Biochemist: The target is an unannotated protein from an Actinomycetes bacterium, possibly just one domain. Where does the nanobody sit?

Structural biologist: Against a helix and a nearby loop. All structures and outcomes here are computed, not measured, and real binding may differ.

Biochemist: The target sequence is: MPEPAPAPLAPSDPHRLGQAVGQLGMFSKRAGRICFGIVGALLDGDEVVDVLVQGRFGGEDGVAVATDRRVLFVNDREWKPDVQSLPYVHGLVVKGWQNDRTASLIFEFEGRTTTIEQIGDRELAQRVAALVRTRVA

The starting nanobody, numbered sequentially rather than by an antibody scheme, is: QVQLQESGGGLVQAGGSLRLSCAGSGRNSSLTRVAWFRQAPGKEREFVSSILLIGGYTVYRDSVKGRFTIARDNAANAVYLQMNSLKPEDTAVYYCAALNLRTGQDYWGQGTQVTVSS

Each round modifies the current lead, and only improvements are kept. First come L101R and R102W in CDR3. Leu101 touches target Pro81, while Arg102 bonds to the target backbone at Ala41 through Leu43 and pairs with Asp44. If built, would this variant bind better?

Structural biologist: Probably not; it is predicted to fall far short. No reliable pose emerges, so neither replacement can be singled out.

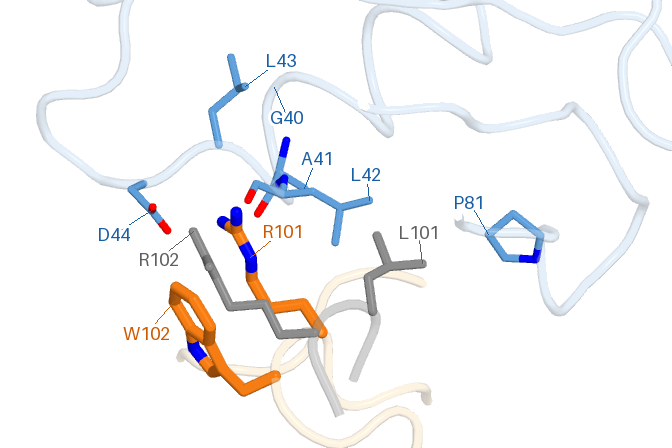
L101R and R102W, laid onto the earlier pose near target Asp44 and Pro81, with old side chains gray, new ones orange and target residues blue. Dashes in these pictures mark polar contacts in a single prediction; the text follows the consensus of the predictions, so the two can differ.

Biochemist: Next are V34F in CDR1 and T58P in CDR2, whose original residues graze target Trp79 and Ile34, respectively. How does that stack up?

Structural biologist: Roughly level in predicted binding, so neither is kept. Phe34 still only grazes Trp79 and Pro58 makes no lasting contact, though binder Val59 now meets Ile34. Both positions seem peripheral.

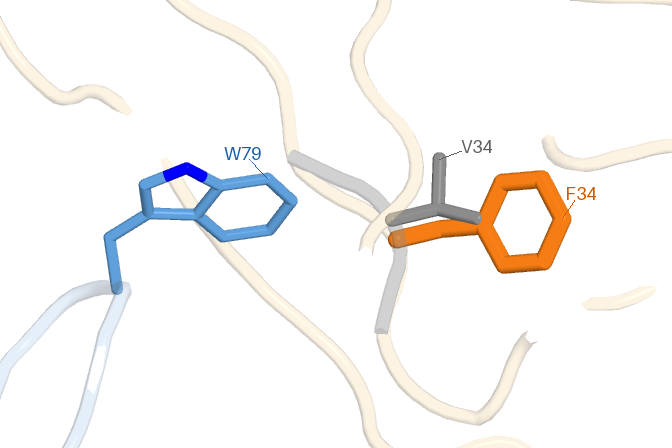
V34F beside target Trp79.

Biochemist: Binder Ala35 rests against target Trp79, and Gly104's backbone bonds to target Lys80. Do A35P and G104R compromise recognition?

Structural biologist: Yes, severely, in the prediction. Pro35 still meets Trp79 and Arg104 bonds to target Pro81's backbone, but binder Arg33 loses its bond to Trp79. Proline may distort the supporting strand.

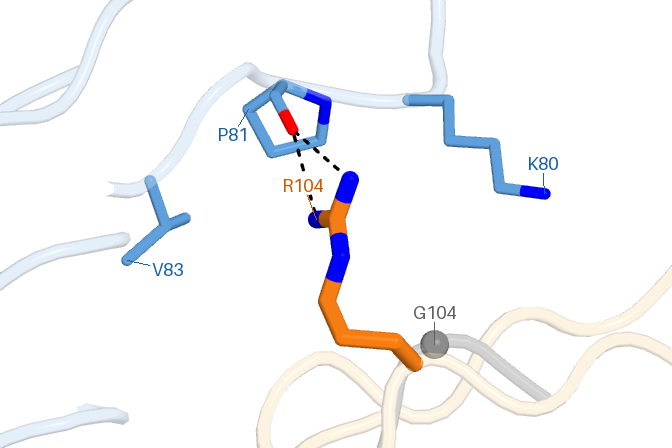
G104R near target Lys80, Pro81 and Val83.

Biochemist: A97S changes another binder contact with Trp79, and G104T replaces that same glycine. Is binding worse?

Structural biologist: Yes, it is predicted to be. Both residues keep their contacts, which leaves the decline unexplained.

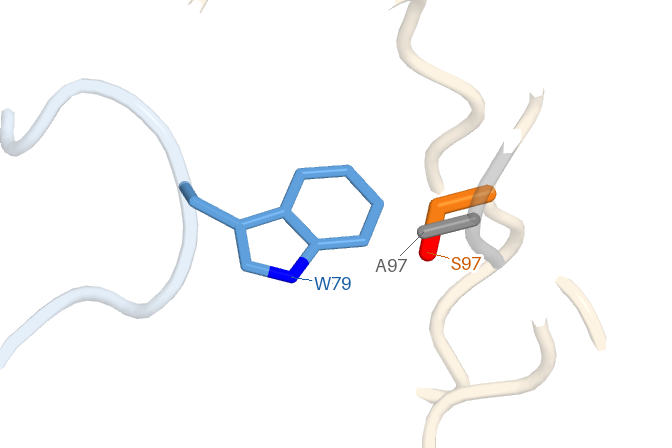
A97S beside target Trp79.

Biochemist: Binder Leu52 lies against target Gly37 and Ile38, and Gly104 offers just its backbone bond. Would L52I with G104M beat the current lead?

Structural biologist: Most likely, yes; predicted binding improves, and both carry forward. Ile52 keeps those helix contacts. Met104 keeps the bond and adds packing against target Lys80 and Pro81, which plausibly helps. Binder Thr58, Val59 and Asp106 also gain contacts.

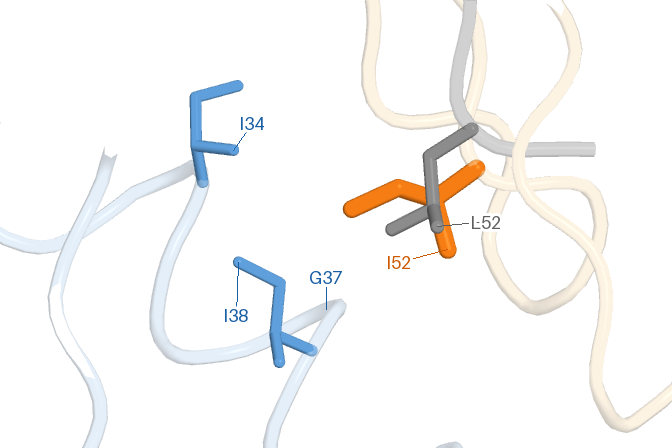
L52I near target Ile34, Gly37 and Ile38.

Biochemist: Binder Gly55 has no regular partner, and Leu101 touches target Pro81. How do G55A and L101Q compare with the new lead?

Structural biologist: Far behind in modelled binding. Ala55 skims target Gly37 and Gln101 adds Ile38, but binder Asp106 loses its bond to Trp79. A polar amide may suit that greasy patch poorly.

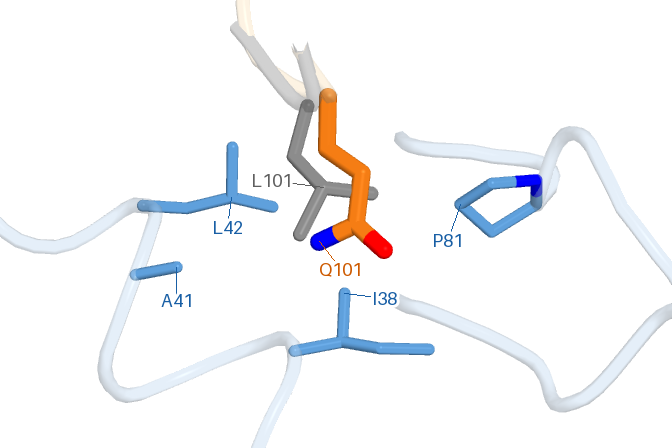
L101Q among target Ile38, Ala41, Leu42 and Pro81.

Biochemist: Binder Arg33 bonds to the backbone of target Arg77 and Trp79, while Ile52 sits on the helix. Do R33I and I52F compromise recognition?

Structural biologist: Yes, a large loss is predicted. Ile33 touches target Trp79 and Pro81, and Phe52 touches Ile34 and Ile38. Isoleucine's side chain cannot donate hydrogen bonds to the loop, a likely cost.

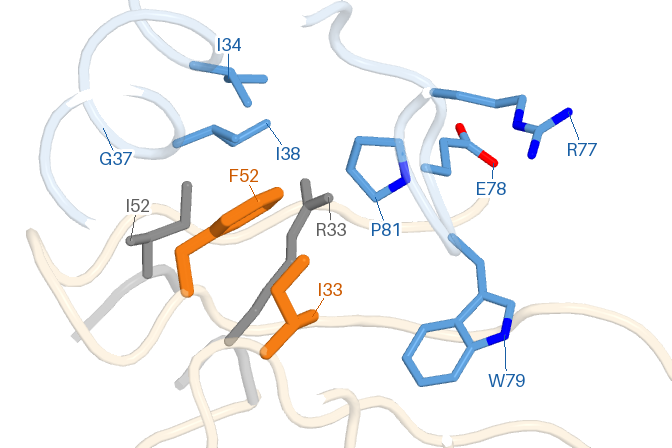
R33I and I52F near target Ile34, Ile38 and Trp79.

Biochemist: Now R33K, G55N and Y57A change that arginine, the unengaged glycine and a tyrosine lying against the target's Arg33 and Gly37. Is this variant worse?

Structural biologist: No, it is predicted to bind better and becomes the current lead. Lys33 bonds to the backbone of target Arg77, Glu78 and Trp79. Asn55 bonds to target Arg33's backbone, and Ala57 touches that arginine and Ile34. Better backbone bonding may explain it, though the replacements share the credit.

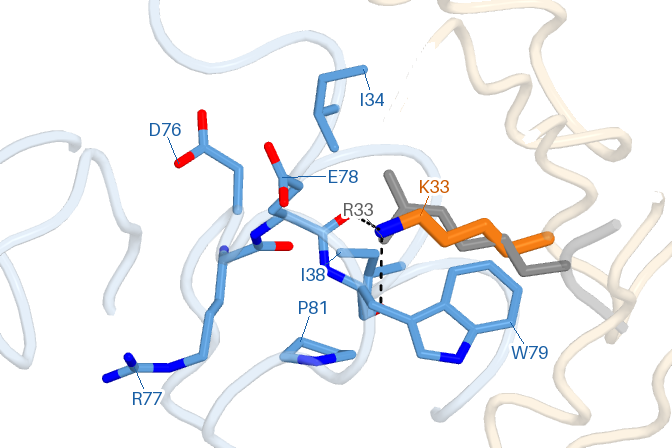
R33K beside target Arg77, Glu78 and Trp79.

Biochemist: Binder Ala35 contacts Trp79, Ala98 grazes it, and Ala57 sits on the helix. Would A35L, A57S and A98N together bind better?

Structural biologist: Probably not; the prediction is far poorer. Ser57 retains only target Ile34, and Asn98 has no stable partner. Leu35 meets Trp79 but may crowd binder Lys33, which loses its packing there.

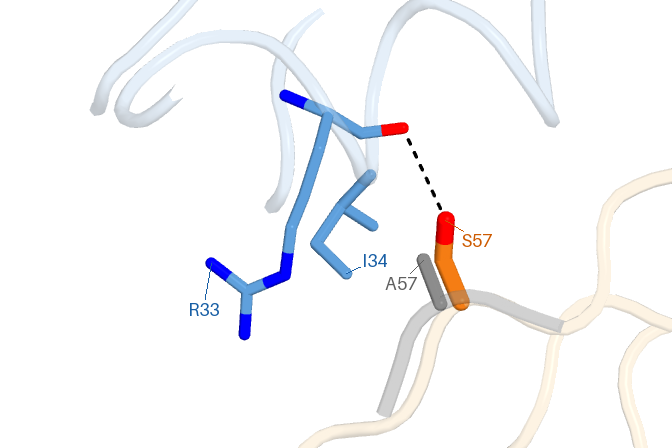
A57S near target Arg33 and Ile34.

Biochemist: In CDR1, Ser30 skims target Ala41, Leu31 rests on it, and Lys33 holds the loop. Where do S30I, L31I and K33M leave binding?

Structural biologist: Behind the current lead, as modelled. Neither isoleucine holds a contact. Met33 touches Trp79 but lacks lysine's bonding amine, which probably contributes.

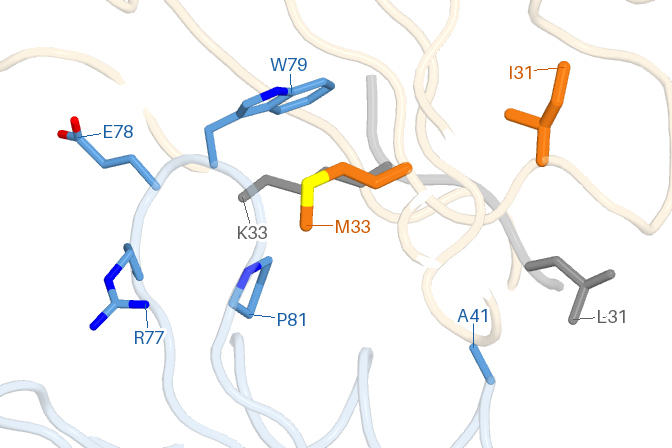
K33M and L31I near target Ala41 and Trp79.

Biochemist: S30D and A35D put acids where the binder brushes Ala41 and contacts Trp79. Does recognition suffer?

Structural biologist: Yes, it is expected to. Those contacts persist, but binder Lys33 loses bonds to target Arg77 and Glu78. Asp35 may draw the lysine away.

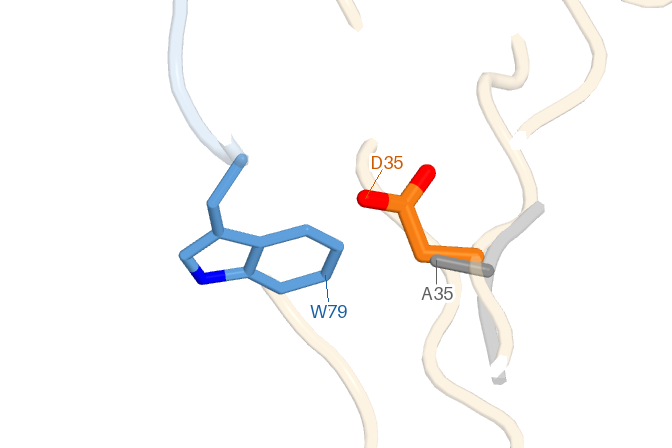
A35D beside target Trp79.

Biochemist: Binder Asp106 hydrogen-bonds to Trp79 and forms a salt bridge with target Lys80, while Lys33 holds that loop's backbone. Is K33R with D106N worse?

Structural biologist: Yes, far worse by prediction. Binder Arg33 keeps lysine's contacts, but Asn106 hardly reaches either partner. That points toward the lost negative charge, without isolating it.

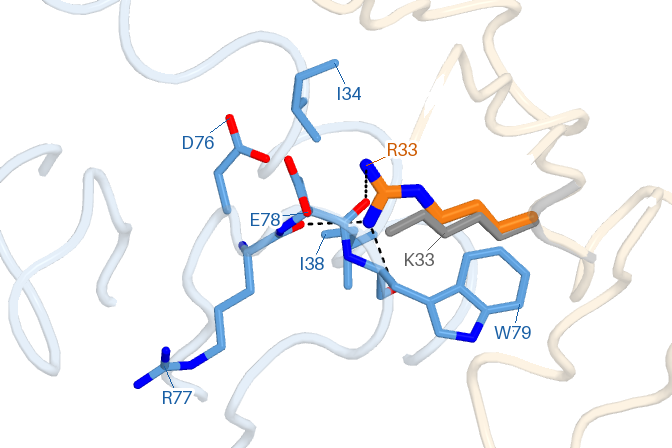
K33R near target Arg77, Glu78 and Trp79, with the old binder laid onto the new pose.

Biochemist: Binder Ile54 covers target Gly37 and Gly40, Thr58 skims the helix, and Asp106 pairs with Lys80. Would I54Y, T58L and D106W beat the current lead?

Structural biologist: Probably not; computed binding falls far short. Tyr54 and Leu58 make similar contacts. Trp106 reaches the loop but forms no salt bridge, and its bulk may explain why binder Lys33 loses bonds there.

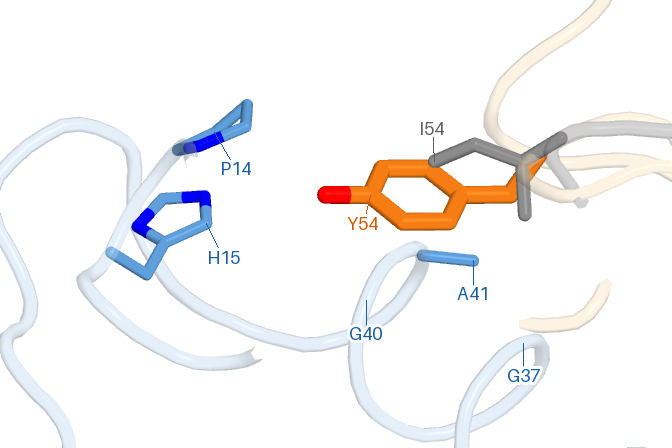
I54Y near target Gly37, Gly40 and Ala41.

Biochemist: Binder Ala35 meets Trp79, and Leu101 now touches target Ile38, Ala41 and Pro81. How do A35Y and L101F stack up?

Structural biologist: Far behind, in the prediction. Tyr35 bonds to target Glu78's backbone and Phe101 adds Leu42, yet binder Lys33 loses bonds to Arg77 and Trp79. The added bulk may displace more valuable interactions.

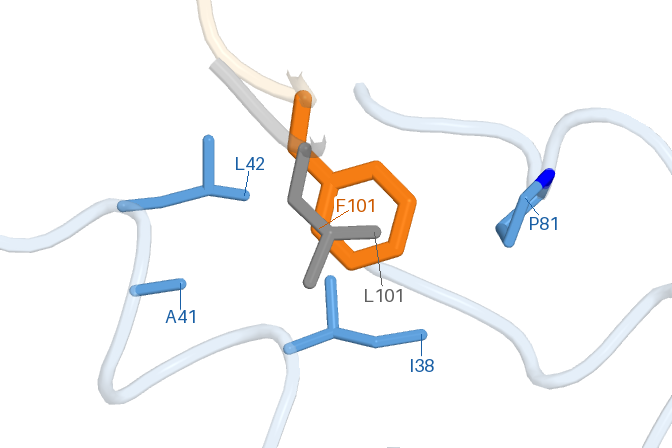
L101F among target Ile38, Ala41, Leu42 and Pro81.

Biochemist: Binder Asn55 bonds to target Arg33, Leu99 lies against Trp79 and Lys80, and Leu101 spans helix and loop. Do N55R, L99Y and L101V compromise recognition?

Structural biologist: Yes, predicted recognition drops sharply. Arg55 touches target Phe36 and Gly37 without asparagine's bond. Tyr99 gains target Pro81, while Val101 loses it and Ala41. The lost bond and rearranged packing could both matter.

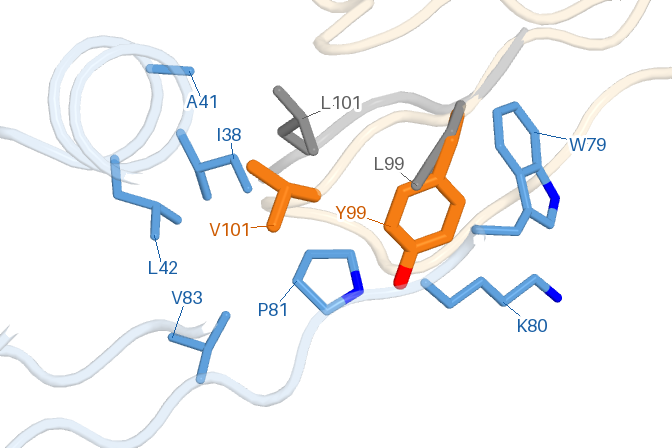
L101V and L99Y near target Ile38, Trp79 and Pro81.

Biochemist: K33E and L99I change the loop-bonding lysine and that leucine against Trp79 and Lys80. Is binding worse?

Structural biologist: Yes, much worse as modelled. Ile99 keeps its partners, and Glu33 touches Trp79 without bonding to the backbone. Carbonyl oxygens there probably favor a positive donor over an acid.

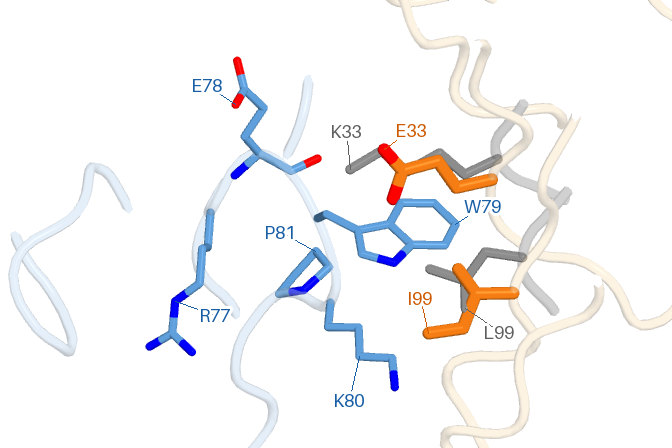
K33E and L99I along target Arg77 through Pro81.

Biochemist: Binder Ala98 grazes Trp79, and Arg102 bonds to the backbone of target Ala41 and Leu43. Would A98Y with R102Y come out ahead?

Structural biologist: Probably not; weaker binding is predicted. Tyr98 remains marginal. Tyr102 retains packing against target Leu42 but loses the bonds, suggesting that arginine better suits the helix's end.

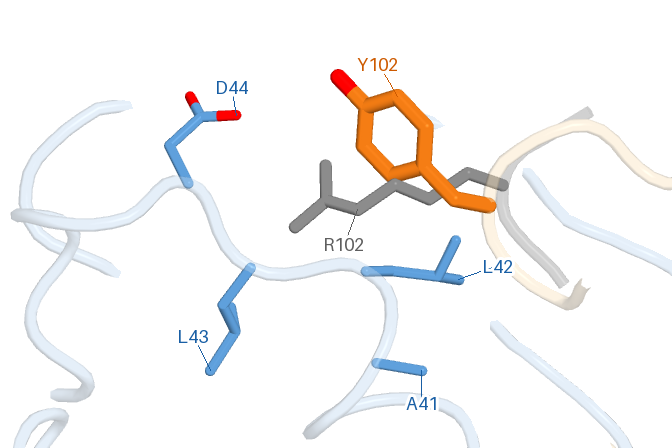
R102Y beside target Ala41 through Asp44.

Biochemist: A98D and D106S change that marginal alanine and the aspartate holding Trp79 and Lys80. How does the variant compare?

Structural biologist: Far behind in predicted binding. The pose shifts, Asp98 finds no consistent partner, and Ser106 merely brushes target Pro11. An acid at 98 apparently cannot substitute for one at 106.

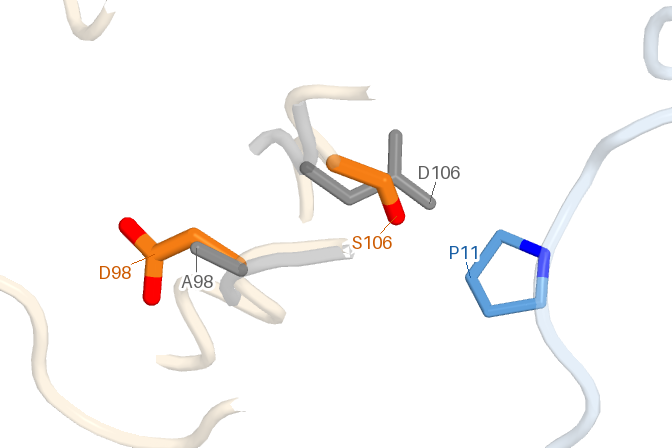
D106S and A98D with target Pro11, the old binder laid onto the new pose.

Biochemist: Which design is best overall?

Structural biologist: The one carrying R33K, L52I, G55N, Y57A and G104M. It has a confidently modelled interface and is predicted to bind far better than the start: QVQLQESGGGLVQAGGSLRLSCAGSGRNSSLTKVAWFRQAPGKEREFVSSIILINGATVYRDSVKGRFTIARDNAANAVYLQMNSLKPEDTAVYYCAALNLRTMQDYWGQGTQVTVSS

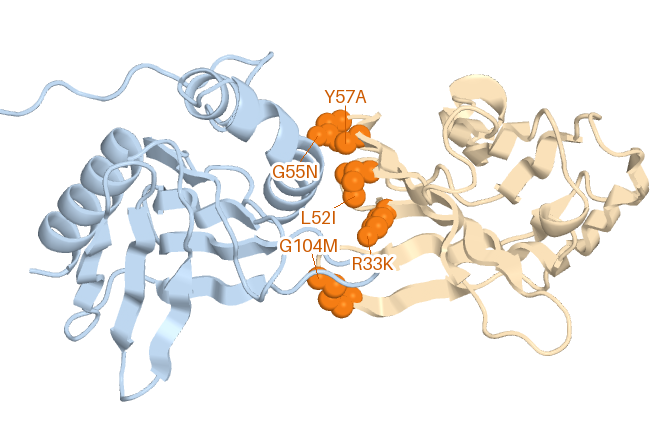
The final complex, with the target pale blue, the binder pale orange and side chains differing from the start as orange spheres.

Biochemist: So what does this target want from a binder?

Structural biologist: The predictions favor surrounding target Trp79 with nonpolar binder residues, namely Ala35, Phe37, Ala97 and Leu99, while Lys33 bonds to the loop's backbone and Asp106 pairs with target Lys80. Along the helix, they favor aliphatic packing from binder Ile52, Ile54 and Ala57, with Asn55 and Arg102 donating bonds to the backbone. Binder Leu101 and Met104 cover target Pro81.

They disfavor variants that remove the positive donor at binder position 33 or the acid at 106, enlarge Ala35, or replace Leu101 or Arg102. Because the replacements come in groups, each of these preferences is an inference.